# Fitting a helical minibinder to an ArpU-like protein

The site on this ArpU-like protein mixes oily and charged chemistry. Its helices expose isoleucine, leucine and tryptophan among glutamates, lysines and arginines. A binder has to cover the nonpolar surface while leaving the polar groups either a partner or access to water.

Target sequence: MRSVAVVTLFPEVDTEKTAKKVKQFLRGDFVRAIRLSGYDLNSLSSPKLSLAPAHGATGNVIERQIIRSLEAKTIVQAVHESIFRCTATSRQILIGIYIEEKPIFQVSRLVQYQHTQFDVMHKRALNEFADRFEYWQGILCVKDPEDLHVYRGNDNE

Starting binder, 84 residues in three helices: NEEEEEEELAEEIQEIFDSIIEILQLIQEAPKDKEEKEEIREKLENLKDQVEELEKENEDKEDAQEVLRLLMRQIENLRELADQ

Structure prediction before any mutation:
Amino acid sequence: MRSVAVVTLFPEVDTEKTAKKVKQFLRGDFVRAIRLSGYDLNSLSSPKLSLAPAHGATGNVIERQIIRSLEAKTIVQAVHESIFRCTATSRQILIGIYIEEKPIFQVSRLVQYQHTQFDVMHKRALNEFADRFEYWQGILCVKDPEDLHVYRGNDNE
Amino acid sequence: NEEEEEEELAEEIQEIFDSIIEILQLIQEAPKDKEEKEEIREKLENLKDQVEELEKENEDKEDAQEVLRLLMRQIENLRELADQ
Repeated sequence: MRSVAVVTLFPEVDTEKTAKKVKQFLRGDFVRAIRLSGYDLNSLSSPKLSLAPAHGATGNVIERQIIRSLEAKTIVQAVHESIFRCTATSRQILIGIYIEEKPIFQVSRLVQYQHTQFDVMHKRALNEFADRFEYWQGILCVKDPEDLHVYRGNDNE
Repeated sequence: NEEEEEEELAEEIQEIFDSIIEILQLIQEAPKDKEEKEEIREKLENLKDQVEELEKENEDKEDAQEVLRLLMRQIENLRELADQ
């Protein structure tokens, strides 16, 4: 009989709580960032993110509003890169639910998983997003970056 | 006038950010050979020069300086990413 030693190189993540935190972010702060950014939500379903055609009203632009819009644009770009760098299944789930807002049964059919397996893949997609988002917030220098991971037990709970 | 200067600065910042995102998309789209990497590095260096000039021209505008530092960090990160 052989025992296997497992070496953990990273803090242990609570995948259920992490998925909940990601979901709250995608439905809360992310939606607000989209509104401040000038991006259209539906444009985020494309692999190449582009700004909606110019509503370039000159004379109404205040520098502070444009600069804050840039901060929001940076967050939206980080979310978009995070989604499009996920595995194909995770990307399809995240786009379907949070960008295109399709019914669960429609996304479940698209990725060809039964309800129980779909819940597993949805949680996996949200956790993958948390990992990717940590990286892309760093690359794009998001101001006050948010760590969407929830870790198991401080002090070895 | 101060209002016109702020609008021009905001437009320049927006243009630099759009260029940074365009370059990021170029980096992500395909494996790059040595010549293509050098072209990307040159584009990033030109953006860096533009940001540095704006920093110099706007030394006493703290909100602008914060954004320009953000752009500078993004440019440097993209330079490192392009070299991978």

All structures here come from modelling, and the effects on binding are predicted from those structures rather than measured. Each round makes replacements in the reference, meaning the best design so far, and is compared with it. Replaced positions always belong to the binder, and target residues are marked as such.

Round 1. The replacements are A to K at position 10 and F to I at position 17, both in helix 1. A10 rests against target I66, and F17 against target L70 and K73. Predicted binding is far weaker, so the starting design remains the reference. The variant cannot be placed reliably on the target. Crowding by lysine and loss of the aromatic ring are both plausible causes.

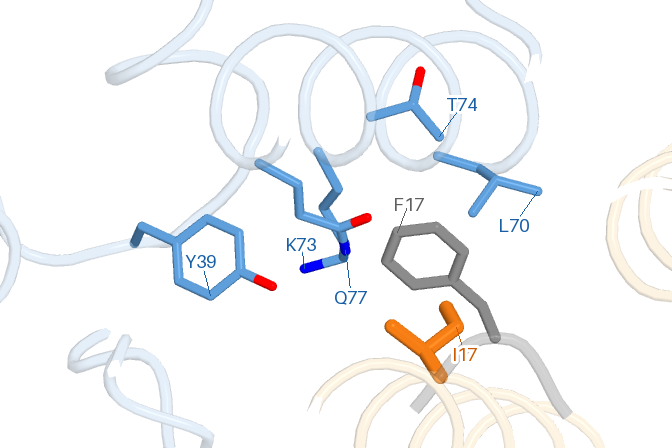
F to I at position 17 near target L70, K73 and Q77, with the old side chain gray, the new one orange and target residues blue. Here and below, any dashes link polar atoms that lie close in one sampled model; some don't hold up in repeat predictions, and the text doesn't count them.

Round 2. Helix 1 receives E to S at position 7 and Q to S at position 14. E7 grazes target G59 and V61, while Q14 hydrogen-bonds to target K73. Predicted binding is about the same, and the reference stands. Neither serine keeps a lasting contact, but a new hydrogen bond from binder Q25 to target E81 may compensate.

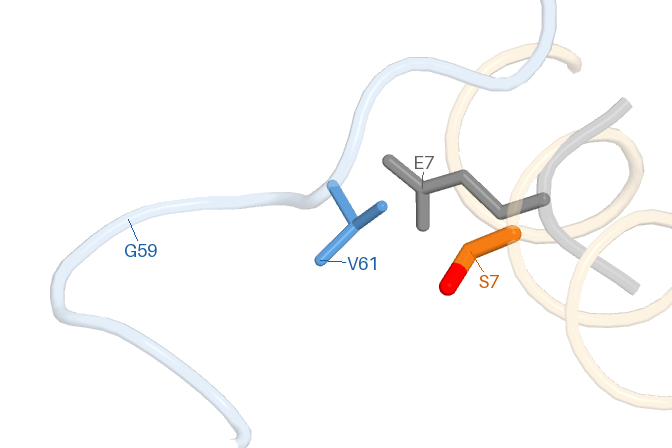
E to S at position 7, with target G59 and V61.

Round 3. L to F at position 9 comes with L to A at position 81, in helix 3. The leucines only brush target E63 and Y135, respectively. The variant is predicted to bind much as before and is set aside. F9 reaches target I66 and A81 loses touch, while binder Q74 loses its packing with target L140. Small gains and losses may cancel.

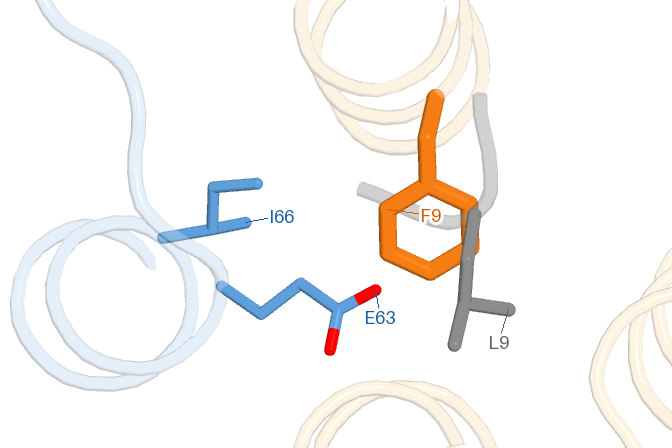
L to F at position 9, with target E63 and I66.

Round 4. This round pairs A to I at position 10, facing target I66, with R to Y at position 73, where helix 3 meets target C141. The design is predicted to bind more weakly and is dropped. I10 still meets target I66, but Y73 hardly reaches target C141, and binder Q14 loses its hydrogen bond to target K73. Either new shape could disturb how the helices sit.

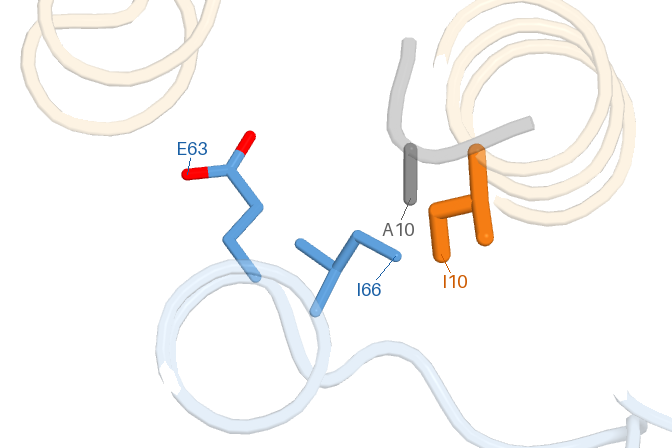
A to I at position 10, with target E63 and I66.

Round 5. Early in helix 1 come E to A at position 6 and L to I at position 9. E6 holds its negative charge near that of target E63, which L9 skims. Predicted binding hardly moves, and neither is kept. A6 lightly touches target G59 and I62, and I9 has no consistent partner. Removing this repulsion appears insufficient here.

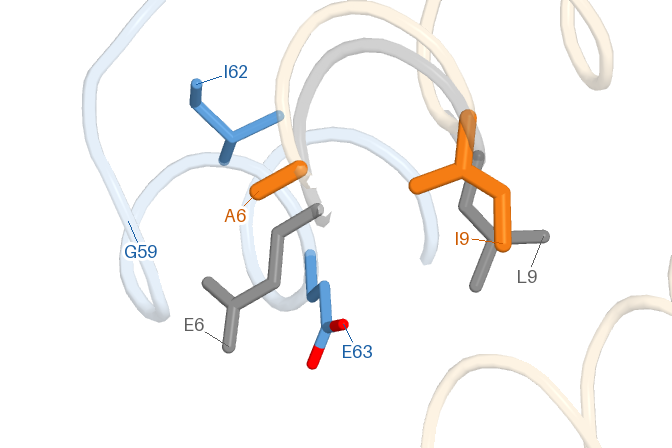
E to A at position 6 and L to I at position 9, with target G59, I62 and E63.

Round 6. E to I at position 6, beside target E63, accompanies Q to S at position 74. In helix 3, Q74 hydrogen-bonds to the backbone of target L140 and lies against that residue and target C141. The pair is predicted to bind more weakly and is discarded. I6 contacts target E63, while S74 keeps the hydrogen bond but loses the packing. Glutamine's length may matter as well as its polar tip.

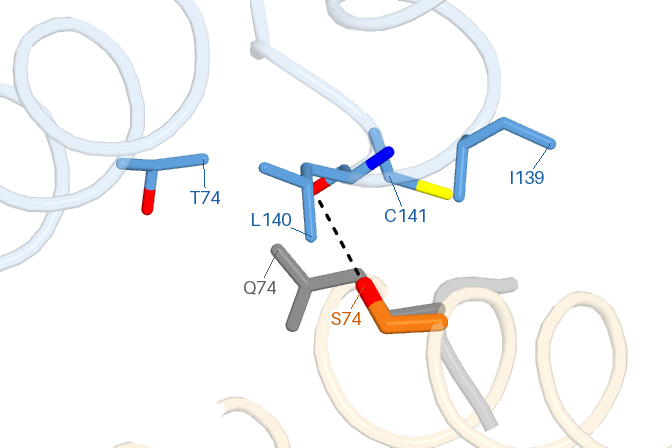
Q to S at position 74, with target T74, I139, L140 and C141.

Round 7. The replacements are F to L at position 17, over target L70 and K73, and Q to E at position 74, against target L140 and C141. Modelled binding is far weaker, leaving the reference in place. No trustworthy arrangement emerges, so contacts cannot explain the loss. In general, leucine covers less surface than phenylalanine, and a charged glutamate side chain cannot donate a hydrogen bond to a backbone carbonyl.

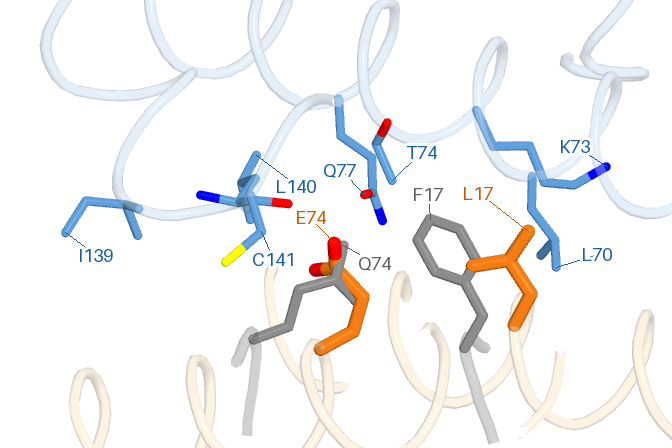
F to L at position 17 and Q to E at position 74, with target L70, K73, L140 and C141.

Round 8. Q to H at position 28 is combined with P to G at position 31. Q28, late in helix 1, leans on target W136, while P31 sits in a loop without a target partner. This design is predicted to bind more tightly and becomes the reference. H28 hydrogen-bonds to target E81 and nestles against target R85 and W136, and binder Q25 also bonds to target E81. A flat, polar ring plausibly suits this mixed patch, though G31, which makes no lasting contact, could help by relaxing the loop.

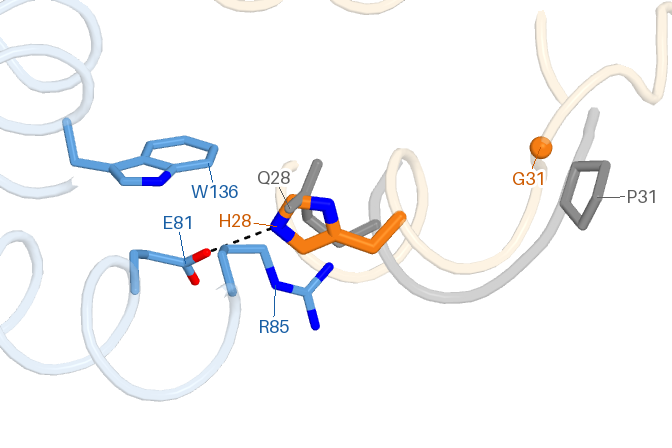
Q to H at position 28 and P to G at position 31, with target E81, R85 and W136.

Round 9. Next are L to V at position 9, currently clear of the target, and F to L at position 17, whose ring now spans target L70, K73, T74 and Q77. Weaker binding is predicted, and both are dropped. V9 stays out of contact, and L17 retains only target K73 and Q77. Binder I13 picks up target L70, apparently without making up for the ring.

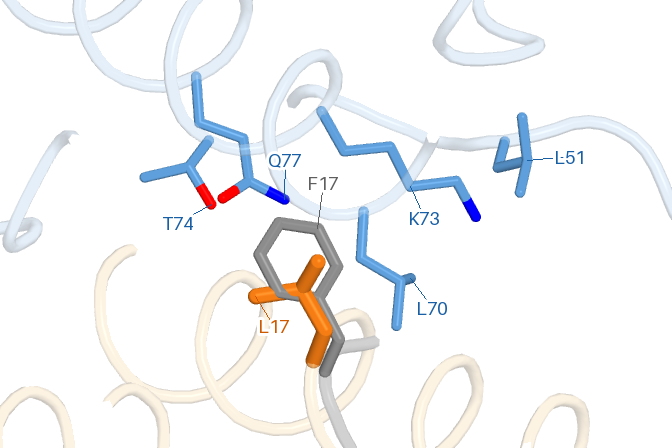
F to L at position 17, with target L70, K73, T74 and Q77.

Round 10. L to K at position 9, still without a partner, joins E to D at position 66 in helix 3, where the glutamate forms a salt bridge with target K143. Predicted binding is essentially unchanged, so the reference stays. Neither new residue engages the target. The lost bridge may be worth little, as is common when water competes for charges.

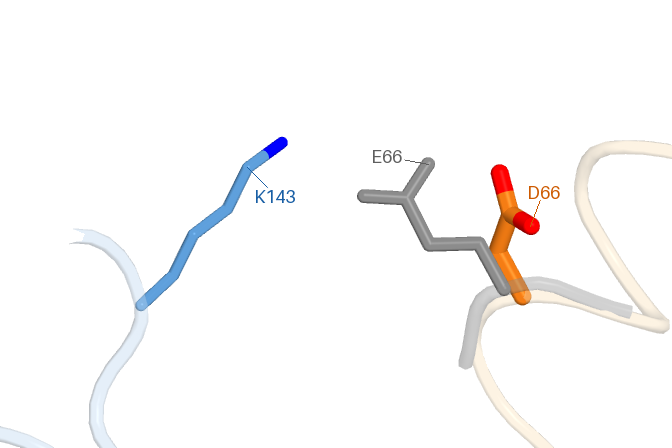
E to D at position 66, with target K143.

Round 11. The binder takes I to F at position 13 in helix 1 and V to F at position 67 in helix 3. I13 skims target L70, and V67 meets target I67. The variant is predicted to bind about as tightly and is not retained. Both rings contact target I67, and F67 adds target L70, but binder F17 loses target Q77. The bulk may simply redistribute the packing.

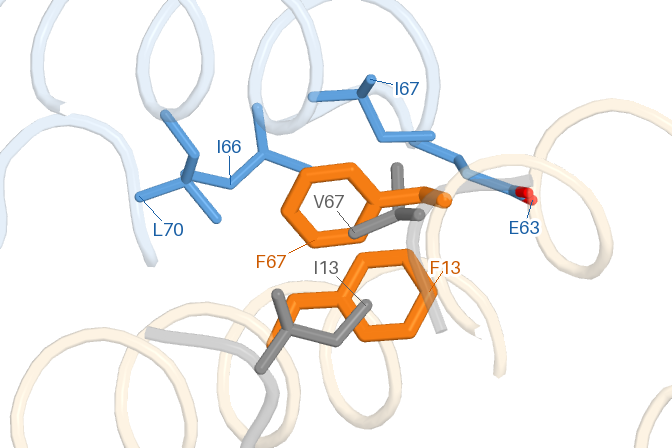
V to F at position 67 and I to F at position 13, with target I67 and L70.

Round 12. F to L at position 17 is paired with D to N at position 18. F17 covers target L70, K73, T74 and Q77, and D18 grazes target L51. The design is predicted to bind more weakly and is discarded. N18 keeps the faint contact, L17 misses target T74, and binder Q25 loses its bond to target E81. Together with round 9, this points to leucine as an incomplete substitute for the ring.

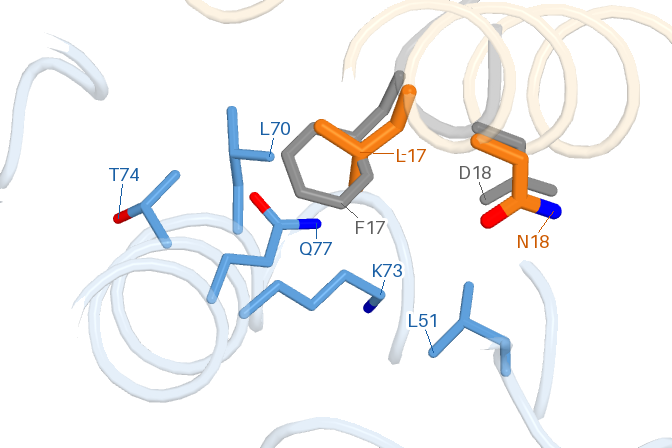
F to L at position 17 and D to N at position 18, with target L51, L70, K73, T74 and Q77.

Round 13. Neighbours change together: I to M at position 13, at the edge of target L70, and Q to E at position 14, which hydrogen-bonds to target K73. Computed binding stays level, and the reference holds. M13 makes only glancing contacts, while E14 touches target I66 and forms a salt bridge with target K73. The cost of drawing a charge out of water may offset the attraction.

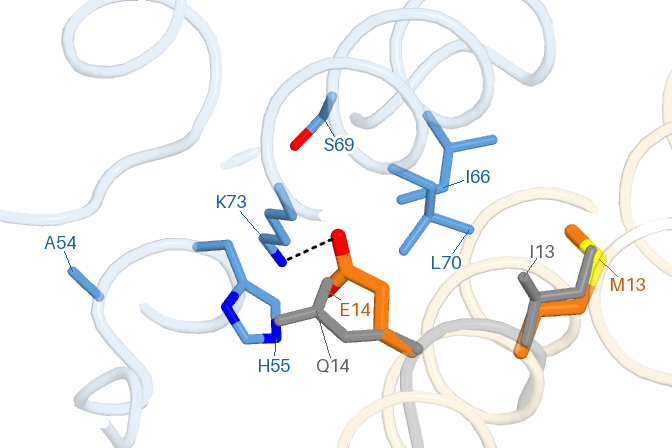
Q to E at position 14 and I to M at position 13, with target I66, L70 and K73.

Round 14. I to V at position 13 comes with D to N at position 18. The old residues lightly touch target L70 and L51, respectively. No real change in binding is predicted, and neither is carried forward. V13 settles against target I66 and N18 against target L51, closer contacts that bring no evident benefit. Tolerance of N18 here further implicates L17 in round 12.

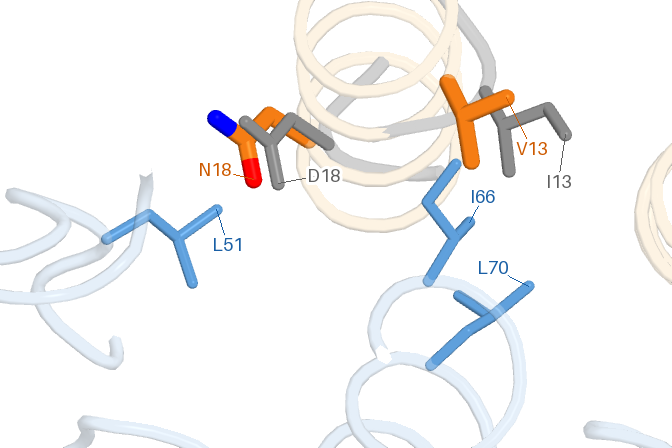
D to N at position 18 and I to V at position 13, with target L51, I66 and L70.

Round 15. The replacements are E to L at position 6, where the acid presses against target E63, and V to A at position 67, against target I67. Tighter binding is predicted, making this the new reference. L6 spreads over target V61, I62 and E63, and A67 keeps its contact. Binder L9 gains target I66, and binder K61 and E62 engage target E63. Swapping repulsion for nonpolar contact may help, as may a smaller residue that lets helix 3 settle, but their effects are not separated.

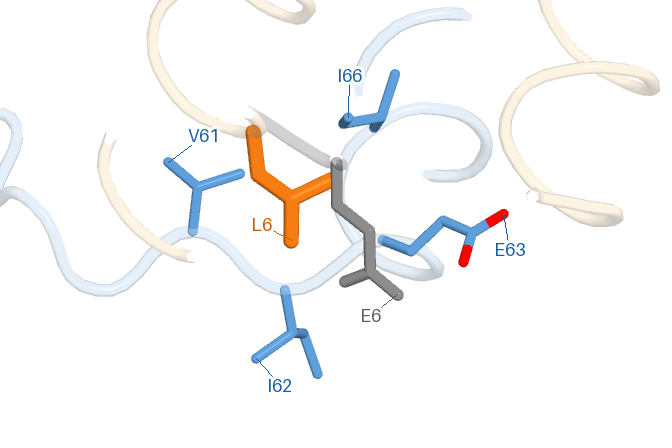
E to L at position 6, with target V61, I62, E63 and I66.

Round 16. E to A at position 53, off the interface in helix 2, accompanies D to G at position 63 in helix 3. D63 has a backbone hydrogen bond with target E63, a salt bridge to target R64 and contact with target I67. Predicted binding is similar, and the reference is kept. A53 stays out of contact, and G63 only brushes target E63 and I67. Relief of the repulsion between aspartate and target E63 may balance the losses.

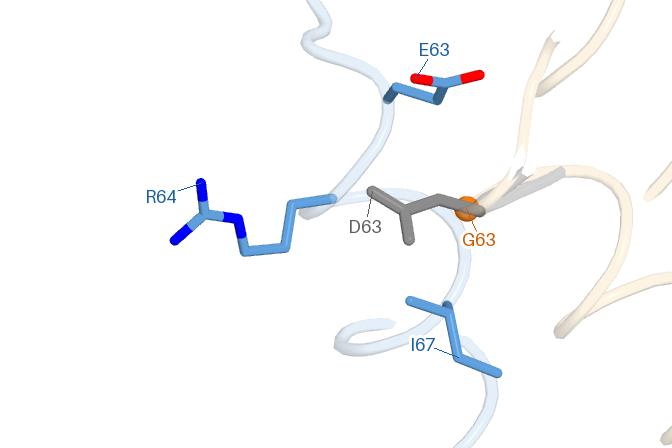
D to G at position 63, with target E63, R64 and I67.

Round 17. L to A at position 6 is tried with L to I at position 9. L6 covers target V61, I62 and E63, and L9 rests on target I66. The variant is predicted to bind about equally well and is set aside. A6 keeps only target E63, and I9 loosens, while binder I13 gains target I66. The gain in round 15 therefore seems not to depend on leucine's size.

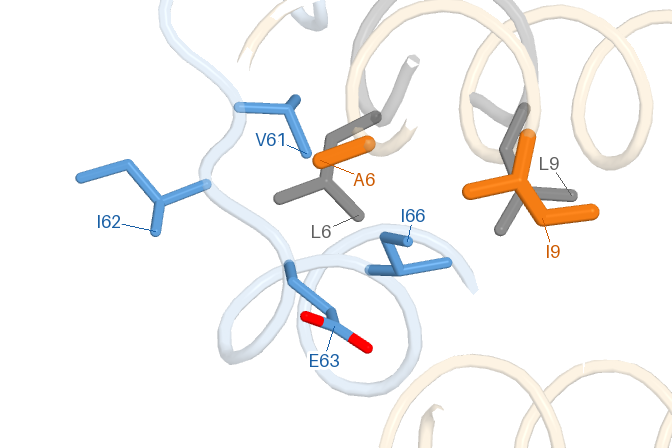
L to A at position 6 and L to I at position 9, with target V61, I62, E63 and I66.

Round 18. L to I at position 9, against target I66, joins E to K at position 66. Binder E66 touches target I67 and sits near the similarly charged target E71. Predicted binding is little altered, and the reference stands. K66 keeps the contact without the repulsion, but I9 loosens and binder K61 and E62 lose their contacts with target E63, perhaps cancelling any benefit.

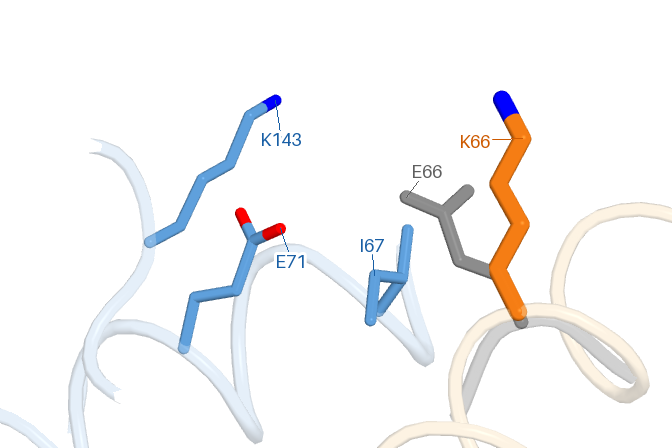
E to K at position 66, with target I67, E71 and K143.

The best design overall comes from round 15 and is predicted to bind far more tightly than the start, with a confidently modelled interface. It carries E to L at position 6, Q to H at position 28, P to G at position 31 and V to A at position 67.

Final sequence: NEEEELEELAEEIQEIFDSIIEILQLIHEAGKDKEEKEEIREKLENLKDQVEELEKENEDKEDAQEALRLLMRQIENLRELADQ

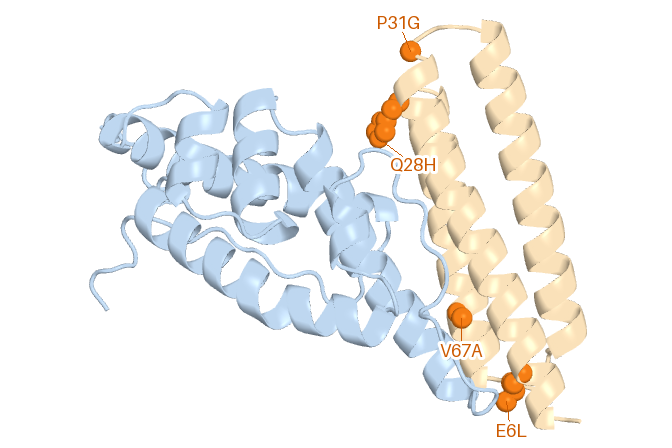
The whole final complex, with the target pale blue, the binder pale orange and side chains that differ from the start shown as orange spheres.

The predictions favor an interface carried by helices 1 and 3, although paired replacements make each residue's role an inference. The strongest case is for phenylalanine at position 17, lying across target L70, K73 and Q77. Glutamine is favored at position 74, where it can both bond to the backbone of target L140 and fill the space beside target C141. Histidine at position 28, together with glycine at 31, appears to suit the patch formed by target E81, R85 and W136. Near target E63 and I67, the preferred combination is an uncharged leucine or alanine at position 6 with a small alanine at 67.

The predictions argue against smaller aliphatic residues at position 17, serine or glutamate at 74, and lysine or isoleucine in place of alanine at 10, since every design carrying one is expected to bind more weakly. Positions 13, 14, 63 and 66 appear more forgiving, and adding or removing a salt bridge there makes little predicted difference. The modelled site seems chiefly to reward side chains whose size and shape fit its surface.